# Substitutions in an antibody Fv against an Acinetobacter protein

The starting design was an antibody Fv modelled on a carboxypeptidase regulatory-like domain-containing protein from Acinetobacter. Its CDR-H3 paired with a target strand and reached into a hydrophobic patch, CDR-H2 faced a basic surface, and the light chain met neighbouring loops. None of the designs was made or assayed; all structures and outcomes were computed.

Target sequence: MFCPRTPNQGFGRIKGNIKKMGQQYQYAKICCFDKASRLLLWEVSPTKNGAYHFRNIKEGVEYFIIAFDLNNQYNAVIQDNVVAK

Starting design: VH: QVQLVQSGAEVKKPGSSVKVSCRASGGTSNNYTISWVRQAPGQGLEWMGGIYIDDGTPHYAQKFQGRVTITADASTSTAYMELSSLRSEDTAVYYCARDRPHESGFFTNYNNGFGYWGQGTLVTVSS VL: AIRMTQSPSSVSASVGDRVTITCRASQSISFFLAWYQQKPGKAPKLLIYSASTLQSGVPSRFSGSGSGTDFTLTISSLQPEDFATYYCQQYLRRPFTFGPGTKVDIK

In silico complex, binder last:
């Protein structure tokens, strides 16, 4: 198991939302991976409103992110080609 | 459904300041960034900076650091861009813009180009 | 800052022509490139993001390709409504820079 210890040190952010059947949904985990090494860097939970936020992410680095449904009703979803803004 | 509505055109004298507003409506979250992009007459587009609406943290292009101040009022979903010490070369249309969502299944990421734009605000700096 | 260039600066073409616009970055930006269309007096409109992903509602005659430093926007069969200026933009790192634009005139 590879868990992140620290975020990349920068001023960028990776942000988004979790929805289930069109409604905001909090029961998820969102994992951010370094694209080049494929190492898990950071794991966050959404807020009660389904928002998720990776802070202090180094700009100019390529990531991919995976979202998992903690209630196991939806398959995990990957989004590739992610950069902090 | 997402709309960005900007304040009206302004005519300013050199040395003064201008403050442009951008009110966001629609959408299902306040977890977004408003960026400011300007375009001088007959010229290209230039990113000035932006602000994370959820906590009001601004970020600036180095070219504008010290002259531009970007703020937000979360209660009205409005971002503001103030440019000080105006010069004639600051004559431009000023746009606010917001990242497009990329939706995959039950989850969305907002790091994908400027999908929503305000109508633009012409600021003319002349004596 | 990452410098973006575009070629050509302008083009005149007939309805039905294939139009190709190139964009070059001063250093690798991987796939973090967007294309915008702007008509006079209007805000830019996003056409393509991630170099090749078509924005919802954009006609399929628009396509994008490339990675790294060299990118292409293609309009496969030019229509009268495609008269506009086209901008590329990198969003890998701040400051997010735009190309100088390519003006497409339809005869």
């Amino acid at each position: 198991m590879f868990c992140p210890r620290t975020p990349n040190q920068g001023f960028g952010r990776i942000k988004g939302n979790i929805k289930k059947m069109g409604q905001q949904y909090q029961y998820a985990k969102i994992c951010c991976f370094d694209k080049a090494s494929r190492l898990l860097l950071w794991e966050v939970s959404p807020t009660k409103n389904g928002a998720y936020h990776f802070r202090n992410i180094k700009e100019g680095v390529e990531y991919f992110i995976i979202a998992f449904d903690l209630n196991n009703q939806y398959n995990a979803v990957i989004q590739d080609n992610v950069v902090a803004k | 459904q997402v709309q960005l509505v900007q304040s009206g055109a302004e005519v300013k004298k050199p040395g003064s300041s201008v403050k442009v507003s951008c009110r966001a409506s629609g959408g299902t979250s306040n977890n977004y960034t408003i960026s400011w992009v300007r375009q001088a007459p007959g010229q290209g587009l230039e990113w000035m900076g932006g602000i994370y609406i959820d906590d009001g943290t601004p970020h600036y292009a180095q070219k504008f650091q010290g002259r531009v101040t970007i703020t937000a009022d979360a209660s009205t979903s409005t971002a503001y861009m103030e440019l000080s010490s105006l010069r004639s070369e600051d004559t431009a249309v000023y746009y606010c813009a917001r990242d497009r969502p990329h939706e995959s299944g039950f989850f969305t990421n907002y790091n994908n180009g400027f999908g929503y734009w305000g109508q633009g605000t012409l600021v003319t700096v002349s004596s | 800052a990452i410098r973006m260039t575009q070629s050509p600066s302008s083009v005149s073409a007939s309805v039905g022509d294939r139009v190709t616009i190139t964009c070059r970055a001063s250093q690798s930006i991987s796939f973090f490139l967007a294309w915008y269309q702007q008509k006079p007096g209007k805000a830019p409109k996003l056409l393509i993001y991630s170099a090749s992903t078509l924005q919802s509602g954009v006609p399929s005659r628009f396509s994008g390709s490339g990675s790294g430093t060299d990118f292409t926007l293609t309009i496969s069969s030019l229509q009268p409504e495609d008269f506009a200026t086209y901008y590329c933009q990198q969003y890998l790192r701040r400051p997010f820079t735009f190309g100088p634009g390519t003006k497409v005139d339809i005869k």

Residues are numbered sequentially along each chain. Each round modified the best design so far, the incumbent.

## 1. Heavy F107M

Heavy Phe107 in CDR-H3 lay against target Ile18, Tyr52, Ile65, Ala67, Val77 and Gln79. Predicted binding strength was far higher than for the starting design, and F107M was carried forward. Methionine kept the hydrophobic contacts and reached target Ile78, probably because its flexible chain fitted the patch better than a rigid ring.

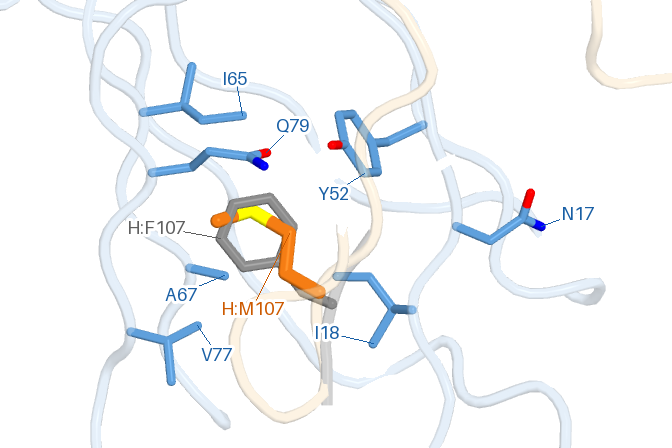
Heavy F107M, old side chain gray and new orange, with target residues including Ile18, Ile65 and Val77 in blue. In every panel, a dashed line is a polar contact in that particular model; the description keeps to bonds found in a majority of the models.

## 2. Heavy N109K

Heavy Asn109 touched target Ile65 and Gln79. The computed effect on binding was unfavorable, so the incumbent stayed. Lysine left Ile65, reaching target Val82 and the Asn81 backbone. A long cationic chain may have been a poor match for the edge of the hydrophobic patch.

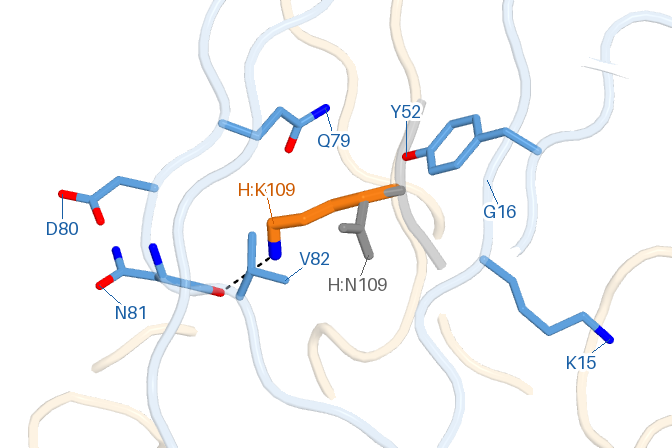
Heavy N109K with target Gln79, Asn81 and Val82.

## 3. Heavy Y110K

Heavy Tyr110 paired its backbone with target Lys15, covered Gly16 and Asn17, and hydrogen-bonded to Asn17. Against the incumbent, the variant's modelled binding was judged far worse. Lysine preserved the hydrogen bonds but lost the packing against Asn17. The flat ring probably covered this strand better, without bringing positive charge near Lys15.

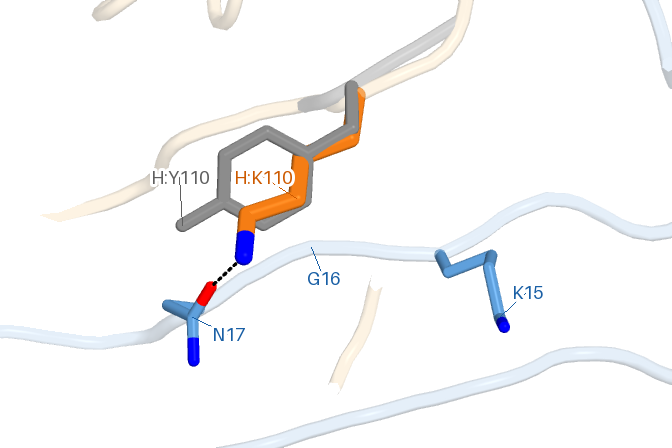
Heavy Y110K with target Lys15, Gly16 and Asn17.

## 4. Heavy Y52A + heavy T108L + light F32V

Heavy Tyr52 in CDR-H2 contacted target Arg13, Lys15 and Lys85, and the heavy Thr108 backbone bonded to target Asn17 and Tyr52. Light Phe32 in CDR-L1 rested on target Glu62 and Asn81 through Val83. The predicted outcome was a large loss of affinity. The complex could not be modelled reliably, leaving no contacts to interpret. Removing two aromatic rings was a plausible cause, but no substitution was isolated.

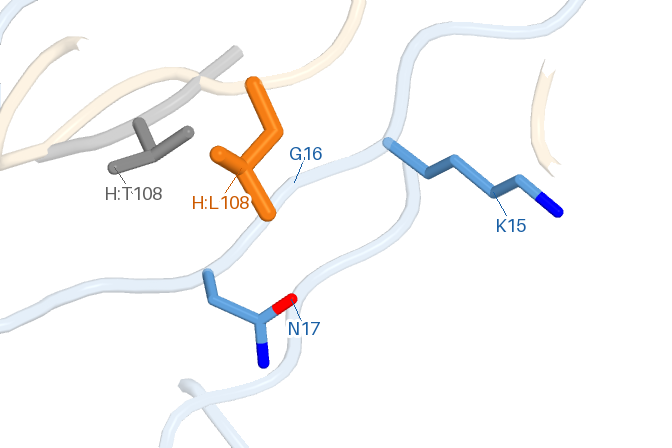
Heavy T108L with target Lys15, Gly16 and Asn17.

## 5. Heavy D99H

Heavy Asp99 in CDR-H3 formed a salt bridge with target Lys85. Relative to the incumbent, predicted binding was weaker. Histidine still touched Lys85, but apparently offered too little packing to repay the lost charge pair.

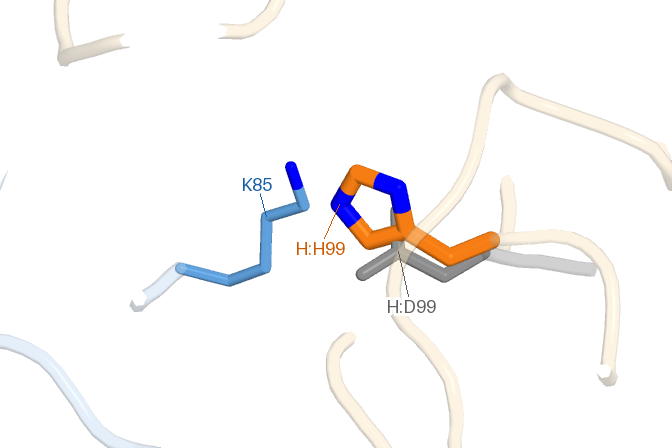
Heavy D99H with target Lys85.

## 6. Heavy N109Y + light F32Y + light Y91D

Heavy Asn109 met target Ile65 and Gln79, light Phe32 met target Glu62 and Asn81 through Val83, and light Tyr91 met target Val83 and Lys85. Predicted binding strength seemed level with the incumbent, which remained. Heavy Tyr109 reached target Ile14 and Val82, and light Tyr32 hydrogen-bonded to target Glu62. Light Asp91 gained a salt bridge to target Lys85 while heavy Asp99 lost its own, so gains and losses may have cancelled.

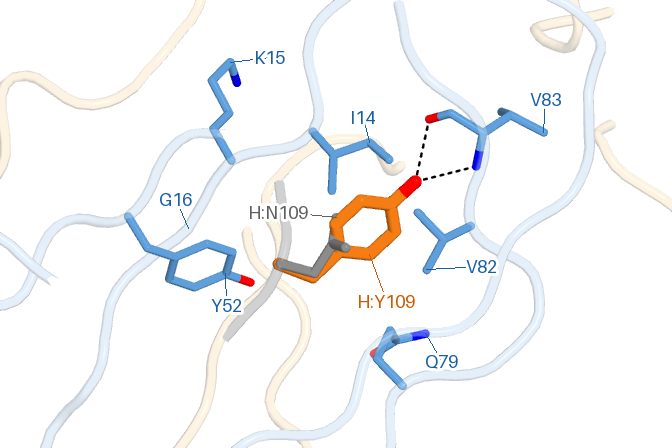
Heavy N109Y with target Ile14, Gln79, Val82 and Val83.

## 7. Light F96R

Light Phe96 in CDR-L3 lay against target Lys85. The modelled effect on binding was unfavorable. Arginine placed a positive charge close to that lysine, making repulsion the likely cause.

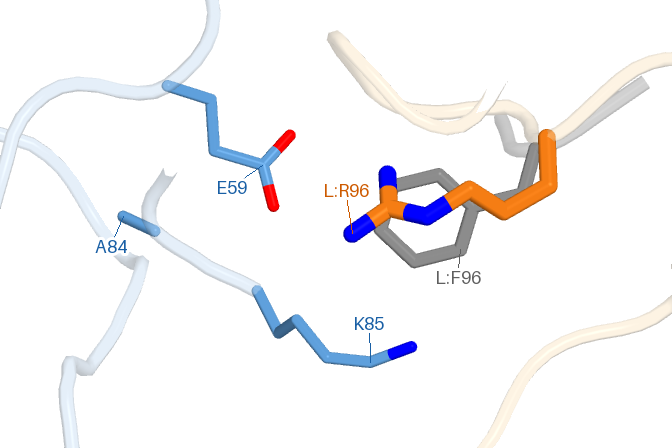
Light F96R with target Glu59, Ala84 and Lys85.

## 8. Heavy D99W

Heavy Asp99 still held its salt bridge to target Lys85. The variant's predicted binding was judged better, and it became the incumbent. Tryptophan lay against Lys85, and heavy Asn111 gained hydrogen bonds to that residue and the target Asn81 backbone. The broad indole may have covered the lysine's aliphatic stem well enough to offset the lost salt bridge, where the smaller histidine had not.

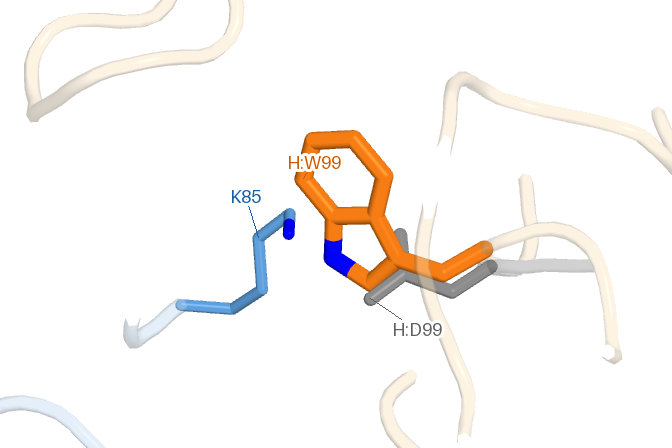
Heavy D99W with target Lys85.

## 9. Heavy N111T

Heavy Asn111 hydrogen-bonded to target Lys85 and the Asn81 backbone. The prediction was essentially no change in affinity, and asparagine stayed. Threonine retained the Lys85 bond, suggesting that the one to Asn81 was dispensable.

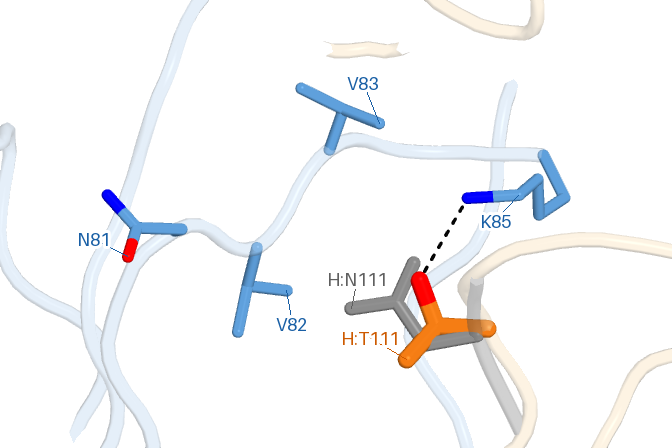
Heavy N111T with target Asn81 and Lys85.

## 10. Heavy T57S

Heavy Thr57 in CDR-H2 hydrogen-bonded to target Arg13. Computed binding was about equivalent to the incumbent's, and T57S was not kept. Serine only grazed Arg13, which was perhaps held adequately by the nearby heavy Asp54 and Asp55.

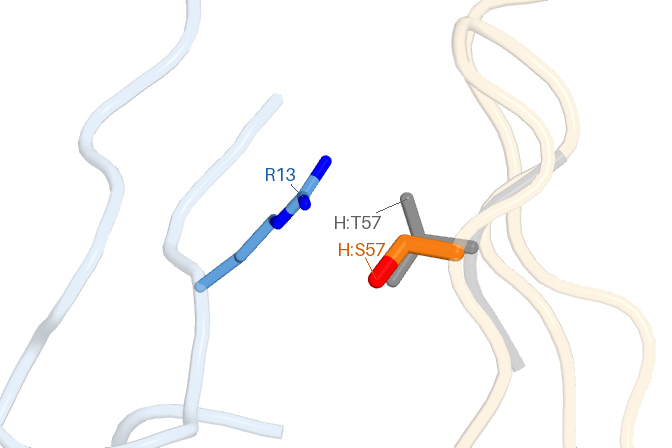
Heavy T57S with target Arg13.

## 11. Heavy T108V

Heavy Thr108 bonded through its backbone to target Asn17 and Tyr52. Expected binding strength was roughly level, leaving the incumbent in place. The similarly shaped valine kept those bonds and added packing against target Asn17 and Lys19. The backbone appeared to matter more here than the hydroxyl.

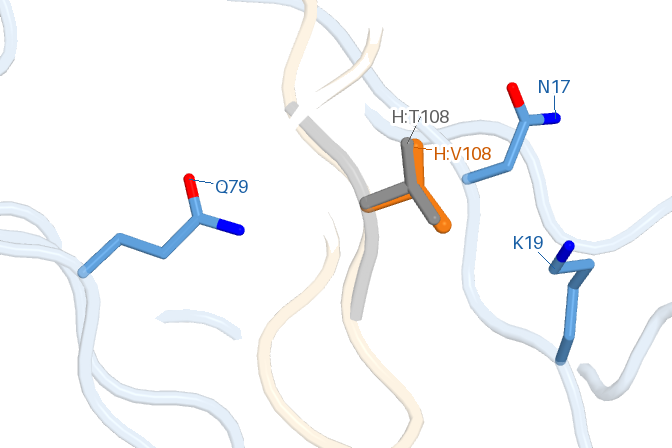
Heavy T108V with target Asn17, Lys19 and Gln79.

## 12. Heavy T33D + heavy S104T + heavy N109T

Heavy Thr33 in CDR-H1 scarcely reached target Lys15, while heavy Ser104 and Asn109 touched target Gln79 and Ile65, respectively. The predicted effect on binding was favorable, and all three substitutions were carried forward. Asp33 formed a salt bridge with Lys15, both threonines hydrogen-bonded to Gln79, and Thr109 stayed against Ile65. Charge pairing and hydrogen bonding may both have helped, but their shares could not be separated.

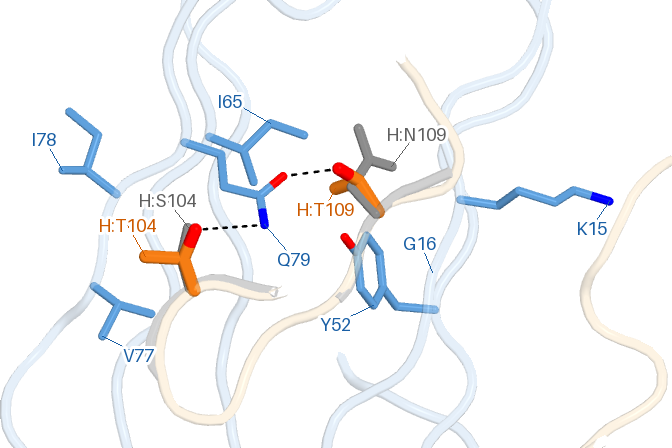
Heavy S104T + N109T with target Ile65, Val77 and Gln79.

## 13. Heavy T28V

Heavy Thr28 in CDR-H1 made only glancing contact with target Lys19 and Gln24. Modelled binding was judged about equivalent, and the incumbent stood. Valine likewise just brushed Lys19, consistent with a peripheral position.

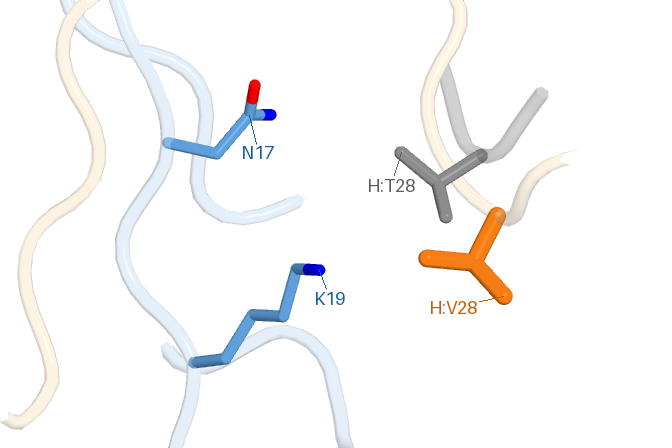
Heavy T28V with target Asn17 and Lys19.

## 14. Light F96M

Light Phe96 rested against target Lys85. No appreciable change in affinity was predicted, so phenylalanine remained. Methionine made little contact with Lys85, suggesting that arginine's earlier penalty came more from charge than from loss of the ring.

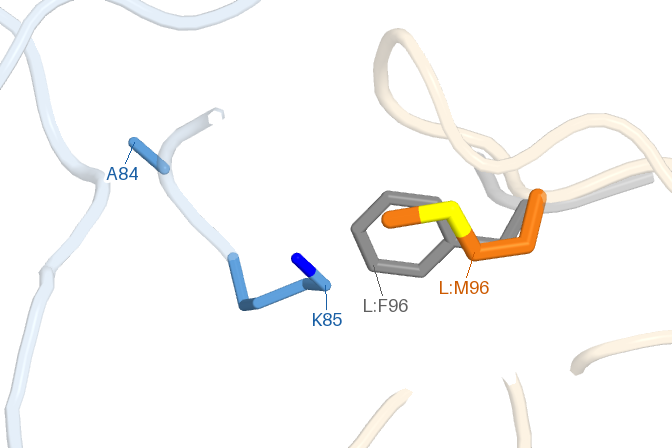
Light F96M with target Ala84 and Lys85.

## 15. Heavy Y52R + heavy G105I + light Y91E

Heavy Tyr52 lay against target Arg13 and Lys85 and bonded to the Phe11 and Lys85 backbones. Heavy Gly105 skimmed target Val77, as light Tyr91 did target Val83 and Lys85. Against the incumbent, predicted binding was far weaker. Heavy Arg52 lost the tyrosine's hydrogen bonds and brought like charge beside target Arg13. Heavy Ile105 reached target Tyr74, and the light Glu91 backbone bonded to target Lys85. Repulsion was a plausible cause, although the other substitutions could have contributed.

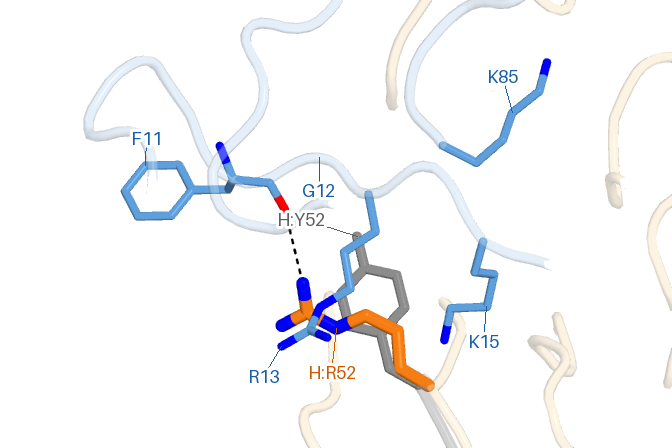
Heavy Y52R with target Phe11, Arg13, Lys15 and Lys85.

## 16. Heavy W99N

Heavy Trp99 lay against target Lys85. Predicted binding strength was lower than for the incumbent, and tryptophan stayed. Asparagine hardly reached Lys85, and heavy Asn111 lost its bonds to target Asn81 and Lys85. Like histidine, asparagine offered neither a negative charge nor a broad surface, which probably explained the loss.

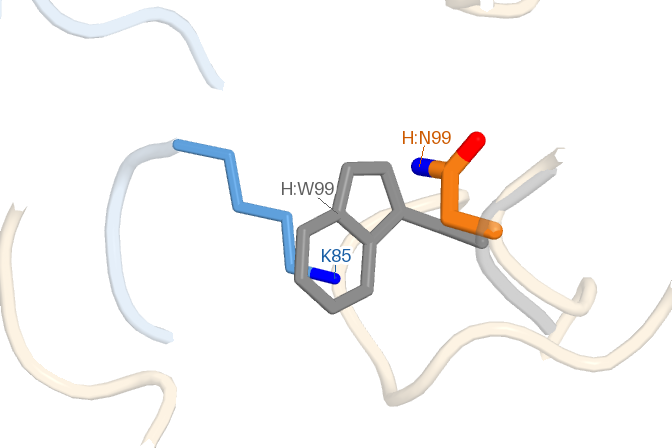
Heavy W99N with target Lys85.

## The final design and what the target wants

The best design came from round 12 and carried heavy T33D + D99W + S104T + F107M + N109T, with the light chain unchanged. It was predicted to bind far better than the start, with a confidently modelled interface.

Final design: VH: QVQLVQSGAEVKKPGSSVKVSCRASGGTSNNYDISWVRQAPGQGLEWMGGIYIDDGTPHYAQKFQGRVTITADASTSTAYMELSSLRSEDTAVYYCARWRPHETGFMTTYNNGFGYWGQGTLVTVSS VL: AIRMTQSPSSVSASVGDRVTITCRASQSISFFLAWYQQKPGKAPKLLIYSASTLQSGVPSRFSGSGSGTDFTLTISSLQPEDFATYYCQQYLRRPFTFGPGTKVDIK

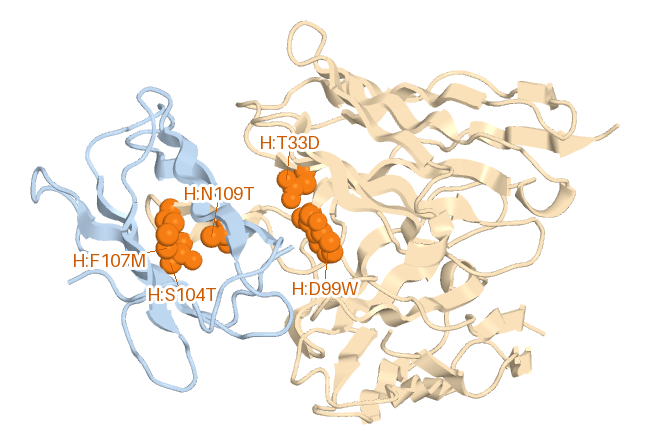
The final complex, with the target pale blue, the binder pale orange and the substituted side chains as orange spheres.

The predictions favored a CDR-H3 that paired its backbone with the target strand from Lys15 to Lys19, covered it with aromatic heavy Tyr110, and filled the hydrophobic patch with heavy Phe106 and flexible Met107. Against target Lys85, they preferred tryptophan at heavy 99 to aspartate, and disfavored histidine and asparagine. They also favored, as a set, aspartate at heavy 33 facing target Lys15 and threonines at heavy 104 and 109 beside target Gln79.

Heavy Tyr52, Asp54 and Asp55 held the basic surface around target Arg13, and light Phe32 covered the loops near target Val83. Conservative changes at heavy 28, 57, 108 and 111 and light 96 made little predicted difference. Removing the rings at heavy 52 and light 32 looked risky, though this was tried only in combinations. The clearest thing to avoid was added positive charge: every variant that introduced lysine or arginine, at heavy 52, 109 or 110 or light 96, was predicted to bind more weakly.